Q: The target is an NAD(P)H-dependent oxidoreductase from Bacteroidota: MKKVLLFAGSNSSESINRKIIEQAAGMLNGHQASLIDLRDFPMPIFSVDLEKQEGVPEPARRLRELFLEHDAFVVSVAEHNASVTTALKNTMDWVSRSQEDYRILLGKQVWLLSTSPAESGGASALEHAKAIFSILGAEVVGAFAIGRFFDTSEGNIYQQVGQALKTLQYG

The starting minibinder is: PPSLEEFEKNTNIDDLSDEEKEELADYYYWGIVYLLKKGEGNREEVEALVDKLREYFGDEVADDYRRMAEEFVARR

Computed backbone of the complex, before any changes:
Amino acid sequence: MKKVLLFAGSNSSESINRKIIEQAAGMLNGHQASLIDLRDFPMPIFSVDLEKQEGVPEPARRLRELFLEHDAFVVSVAEHNASVTTALKNTMDWVSRSQEDYRILLGKQVWLLSTSPAESGGASALEHAKAIFSILGAEVVGAFAIGRFFDTSEGNIYQQVGQALKTLQYG
Amino acid sequence: PPSLEEFEKNTNIDDLSDEEKEELADYYYWGIVYLLKKGEGNREEVEALVDKLREYFGDEVADDYRRMAEEFVARR
Repeated sequence: MKKVLLFAGSNSSESINRKIIEQAAGMLNGHQASLIDLRDFPMPIFSVDLEKQEGVPEPARRLRELFLEHDAFVVSVAEHNASVTTALKNTMDWVSRSQEDYRILLGKQVWLLSTSPAESGGASALEHAKAIFSILGAEVVGAFAIGRFFDTSEGNIYQQVGQALKTLQYG
Repeated sequence: PPSLEEFEKNTNIDDLSDEEKEELADYYYWGIVYLLKKGEGNREEVEALVDKLREYFGDEVADDYRRMAEEFVARR
């Protein structure tokens, strides 16, 4: 049994990546799953000057505590301009400043998902996310894109999410 | 991962490896779970997926997966 933290790498209320992370959260009955929303952790755009003047924002410190408390992570990555969202990147940038060792995910396992309307399902953003999470110390166990979100039945999306998380569900 | 349709197209169904058998069964398992979560109006669709498991893997495997899916959904 693992403590699993789940969130979408988006701050949109209508995020399709939020929809698949909600499905993922319902599939982890053998684990302690916690689903959070980045909109509950608002932070200004990261700036070295702002950090010097005001320190690390309180929401970033709260999120660091959640990261420390969990063993595994499932993150559904939204794609903006071939990369991760500003919301995800900014969040990870601030949280990495909340402790001396920037590797805020050292010793943690991460499963990455992505979906989009395109055939690629956000694959470019997914590759960038793999690099970001790896440098922050995570073991990226899997990374899975789900394409054509609006042209694929909800049941088929559900099947793909289940397959993507196989190693978390059974191991 | 591929969709179930892509998996079945790209796999030799008549000569599945043990890993491919598990993958195929898992697709049908999650499909059954999904339909059971949507409620009683999907019984015919559930039976169709269970019948495919029966066709591929026999009665015992199909009944086991159906039972596991029902138990999964009964948990909260």

A: All structures and outcomes here are computed predictions, not measurements.

Q: With that binder as the template, does Y34N+F72Q hurt predicted binding?

A: Yes, badly, so the template stays. Binder Y34 hydrogen-bonds to target E154 and lies against G155 and Y158, while binder F72 covers target M27 and N29. With smaller polar side chains, the binder cannot be placed reliably. Lost aromatic packing is a likely cause, though the replacements' effects cannot be separated.

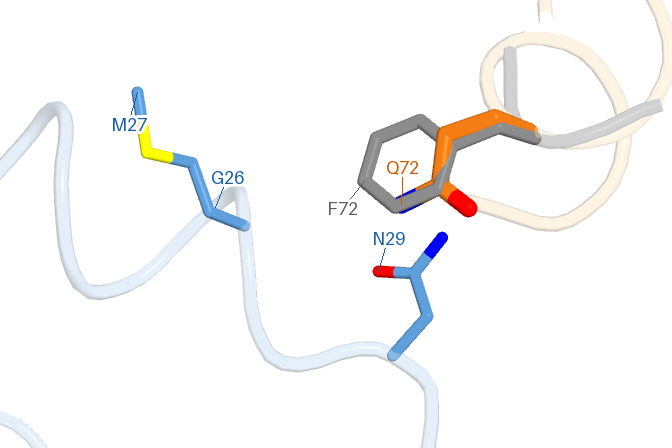
F72Q overlaid on the template's pose, with the old side chain gray, the new one orange, and target G26, M27 and N29 blue. Throughout, dashed lines are the polar contacts of just the one model drawn; the text follows the consensus of the predictions, so the two can differ.

Q: Might S3T+D26L be expected to bind the target more poorly?

A: No; it should bind better, and it becomes the template. In helix 2, L26 trades aspartate's salt bridge with target K166 for packing against Q163, K166 and Y170, and binder E23 picks up a bridge to that lysine. Leucine plausibly suits the hydrocarbon parts of these side chains. Binder position 3 only grazes the target either way. Elsewhere, binder P1 gains a hydrogen bond to target Q160, and binder K37 loses one to target G26.

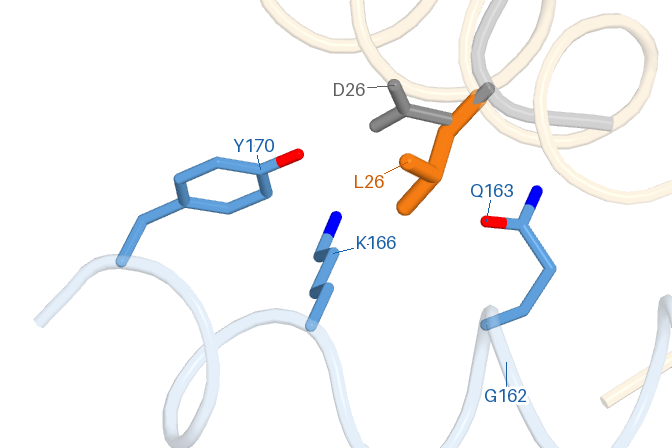
D26L beside target Q163, K166 and Y170.

Q: What is the expected affinity change for L26Y+Y34E?

A: A large decrease, with no dependable pose. A bulky ring replaces the leucine beside target K166, and glutamate replaces the tyrosine bonded to target E154. Crowding, lost packing or repulsion between the acids could each contribute.

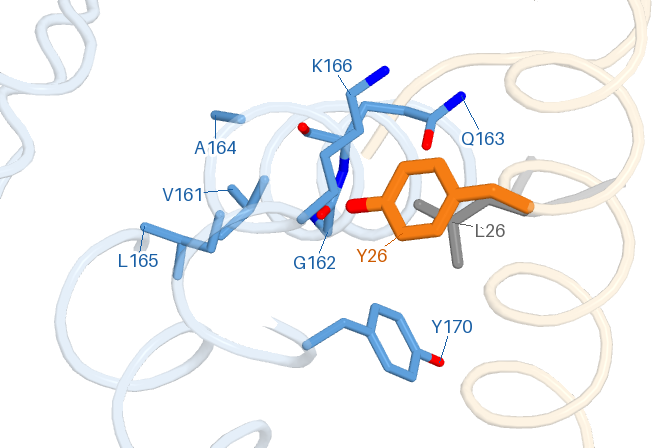
L26Y overlaid on the template's pose, near target Q163, K166 and Y170.

Q: Suppose P1M+E23D were present. Would this become a poorer binder?

A: No, a better one by prediction, and both replacements enter the template. M1 keeps proline's contacts with target F144, Q160, Q163 and A164, and adds a backbone-to-backbone hydrogen bond with A145 on a target strand. Removing proline's ring may free the terminus to pair this way. D23 retains the salt bridge to target K166, though not the backbone hydrogen bond to Q163.

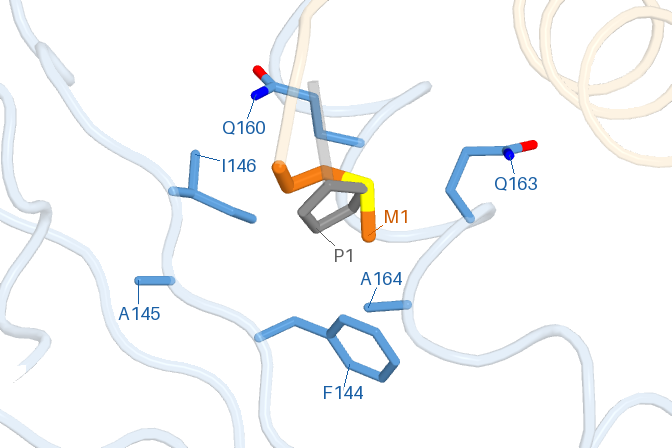
P1M among target F144, A145, Q160, Q163 and A164.

Q: Does E5Q+Y27F hurt modelled binding?

A: Yes, greatly. Q5 loses glutamate's hydrogen bond to target N156. F27 still holds target Q159 but no longer rests on Q163. Binder M1 also loses its hydrogen bonds to target A145 and Q160, suggesting that even conservative replacements can unsettle the terminus.

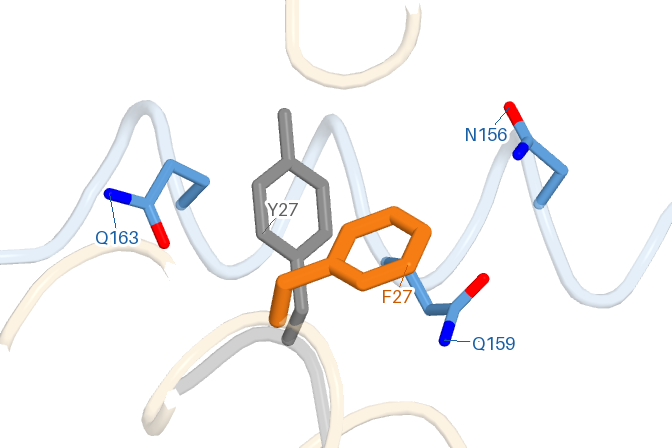
Y27F with target N156, Q159 and Q163.

Q: Might E5A+K38R be expected to bind more poorly?

A: Yes, much poorer binding is expected. Alanine cannot supply E5's hydrogen bond to target N156, and binder M1 again loses both hydrogen bonds. K38 only brushes target E154, and R38 makes no lasting contact, so position 5 seems the likelier cause.

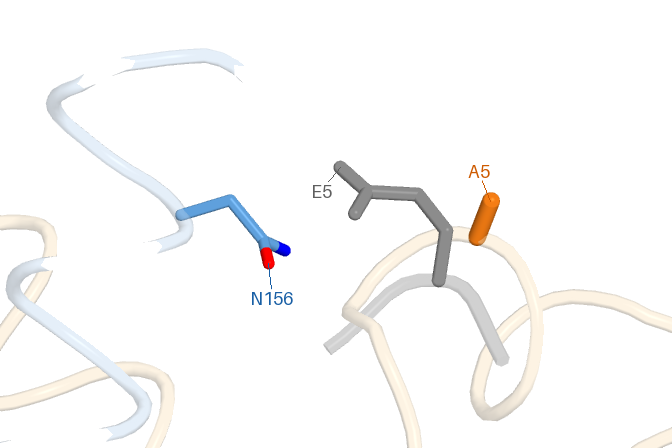
E5A near target N156.

Q: What affinity change is expected for E5L+Y27N?

A: A steep decrease. L5 lets go of target N156. N27 keeps the backbone hydrogen bond to target Q159 but lacks tyrosine's packing on Q159 and Q163. Binder M1 loses its hydrogen bonds and its packing on target F144, so the disturbance appears to spread.

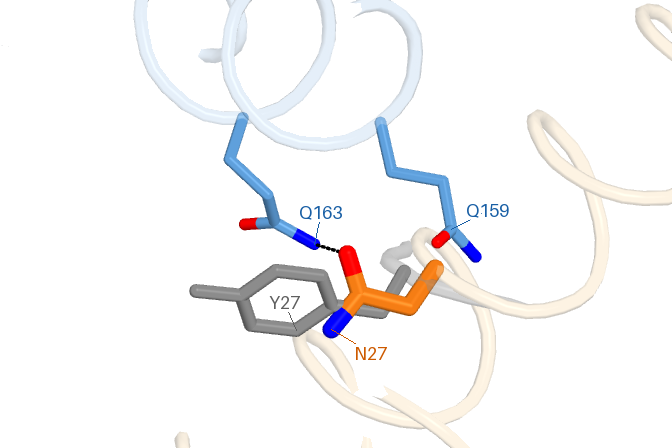
Y27N beside target Q159 and Q163.

Q: Suppose the template carried Y27T+F72K. Would it be a poorer binder?

A: Yes, a far poorer one is predicted, and its placement is uncertain. This design removes one ring from target Q159 and Q163 and another from target M27 and N29. Short threonine and charged lysine are probably poor substitutes for those broad surfaces.

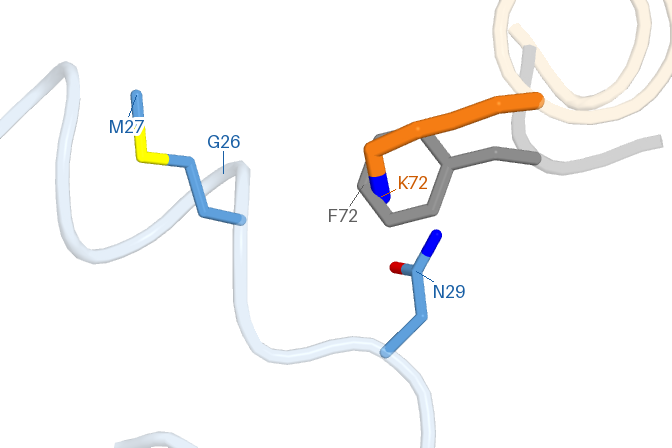
F72K with target G26, M27 and N29.

Q: Does P2Q+G31V hurt predicted binding?

A: Yes, severely. Binder position 2 stays peripheral. V31 presses on target Q159, which glycine hardly reaches, but binder Y27 loses its hydrogen bond to that residue, as does binder M1 with target Q160. The extra bulk may disturb a close fit.

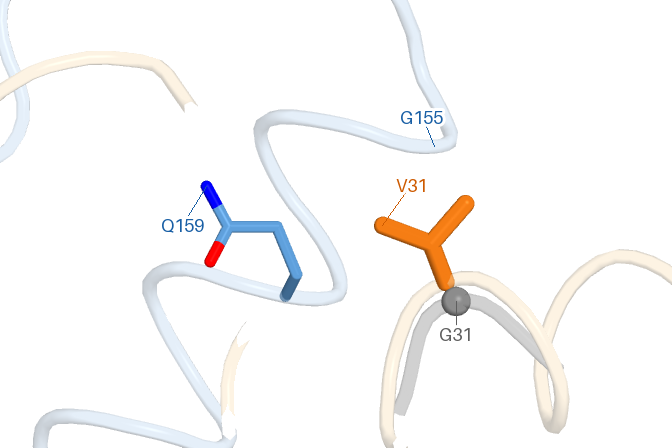
G31V beside target G155 and Q159.

Q: Might the L26D+F57L design bind more poorly?

A: Yes, poorer binding is expected. Leucine's packing on target Q163 and K166 dwindles to glancing contact, and aspartate does not recover its original salt bridge, which binder E22 forms instead. Position 57 has no stable target contact either way, although it could affect the binder's fold.

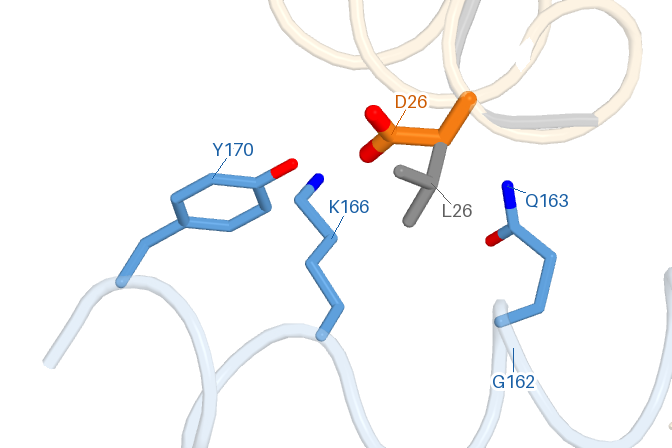
L26D near target Q163, K166 and Y170.

Q: What is the expected affinity change for K37A+D64E?

A: A decrease. Alanine drops K37's faint contacts with target G26 and Y158, while binder position 64 remains off the interface. Binder M1 loses its hydrogen bond to target Q160, but the contacts offer no clear explanation.

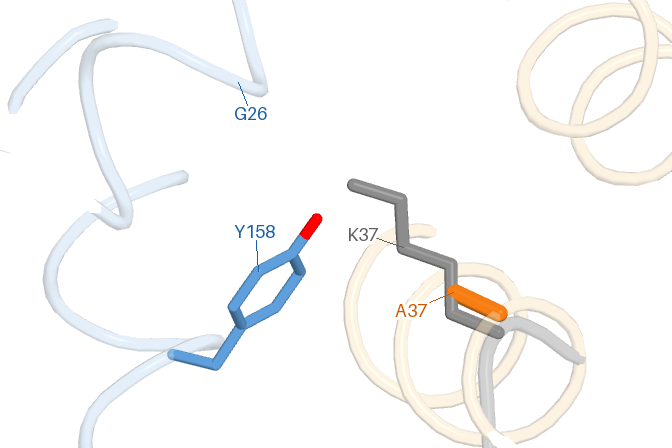
K37A with target G26 and Y158.

Q: Suppose N42T+F72I were present. Would the binder be poorer?

A: Yes, much poorer in the prediction. Neither residue at binder position 42 engages the target. I72 keeps phenylalanine's contact with target M27 but misses N29, and binder M1 loses its hydrogen bond to target Q160. Hydrophobicity without the ring's reach may be insufficient.

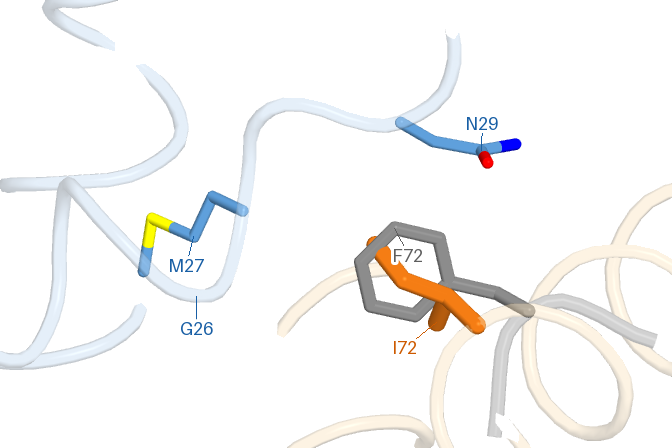
F72I near target G26, M27 and N29.

Q: Does M1S+E22W hurt computed binding?

A: Yes, by a lot. S1 keeps the backbone pairing with target A145 and still lies against Q160, but loses the hydrogen bond there and the packing on F144, Q163 and A164. This suggests side-chain size matters too. W22 loses only glutamate's marginal contact with target K166.

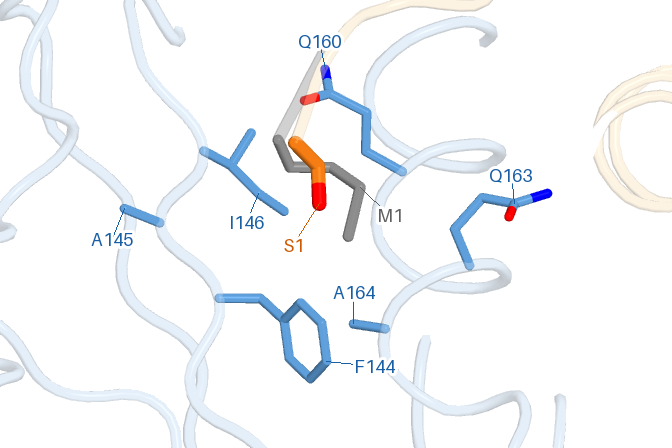
M1S among target F144, A145, Q160, Q163 and A164.

Q: Might L26I+R75L be expected to bind less well?

A: Yes, it should bind far less well. I26 meets target Q163 and K166 as leucine does, whereas L75 gives up most of arginine's contact with target N29. Binder T3 stops packing on target N156, and binder M1 loses its hydrogen bond to target Q160. Either isoleucine's branching or the shorter reach at 75 could be responsible.

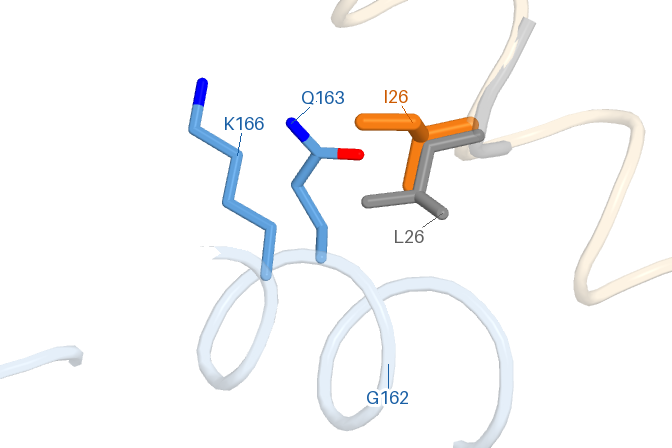
L26I beside target G162, Q163 and K166.

Q: What affinity change is expected for D23N+Y27Q?

A: A large decrease. Neutral N23 exchanges the salt bridge for hydrogen bonds to target Q163 and K166. Q27 merely skims target Q159 and Q163, where tyrosine packs, and binder M1 loses its hydrogen bonds and its packing on target F144. The new polar contacts apparently cannot compensate.

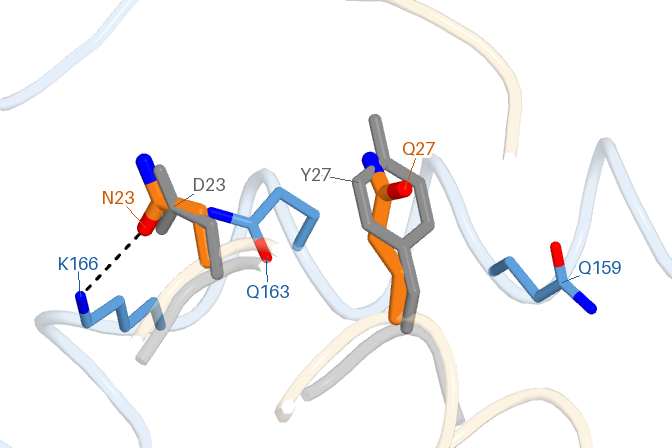
D23N+Y27Q with target Q159, Q163 and K166.

Q: Which design is best overall?

A: The template carrying P1M+S3T+E23D+D26L, predicted to bind far better than the start, with a confidently modelled interface: MPTLEEFEKNTNIDDLSDEEKEDLALYYYWGIVYLLKKGEGNREEVEALVDKLREYFGDEVADDYRRMAEEFVARR

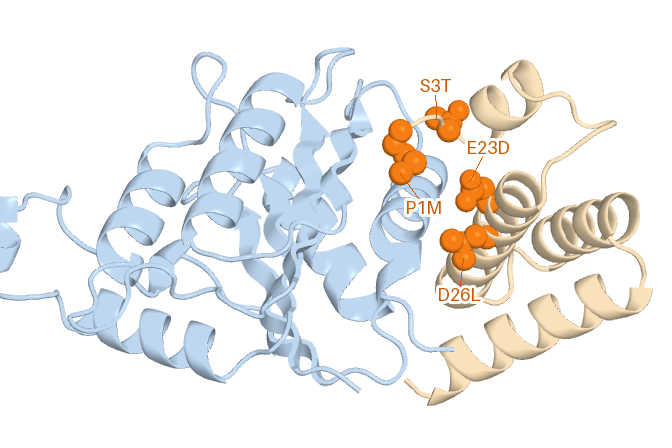
The final complex, with the target pale blue, the binder pale orange and the replaced side chains as orange spheres.

Q: What does this target want from a binder?

A: The predictions favor large nonpolar and aromatic side chains along binder helix 2: L26 against target Q163 and K166, Y27 against target Q159 and Q163, and Y34 against target E154 and Y158. Binder W30 and V33 also pack on target Y158, though neither is varied. On the flanks, they favor methionine at binder position 1, covering target F144 and pairing with A145, and binder F72 and R75 at the patch formed by target M27 and N29. Acidic binder residues E5 and D23 suit target N156 and K166, respectively.

They disfavor removing those aromatic rings, neutralizing those acids, shrinking position 1, enlarging G31 or exchanging L26, even for isoleucine. Because every design pairs two replacements, each single-position preference remains an inference.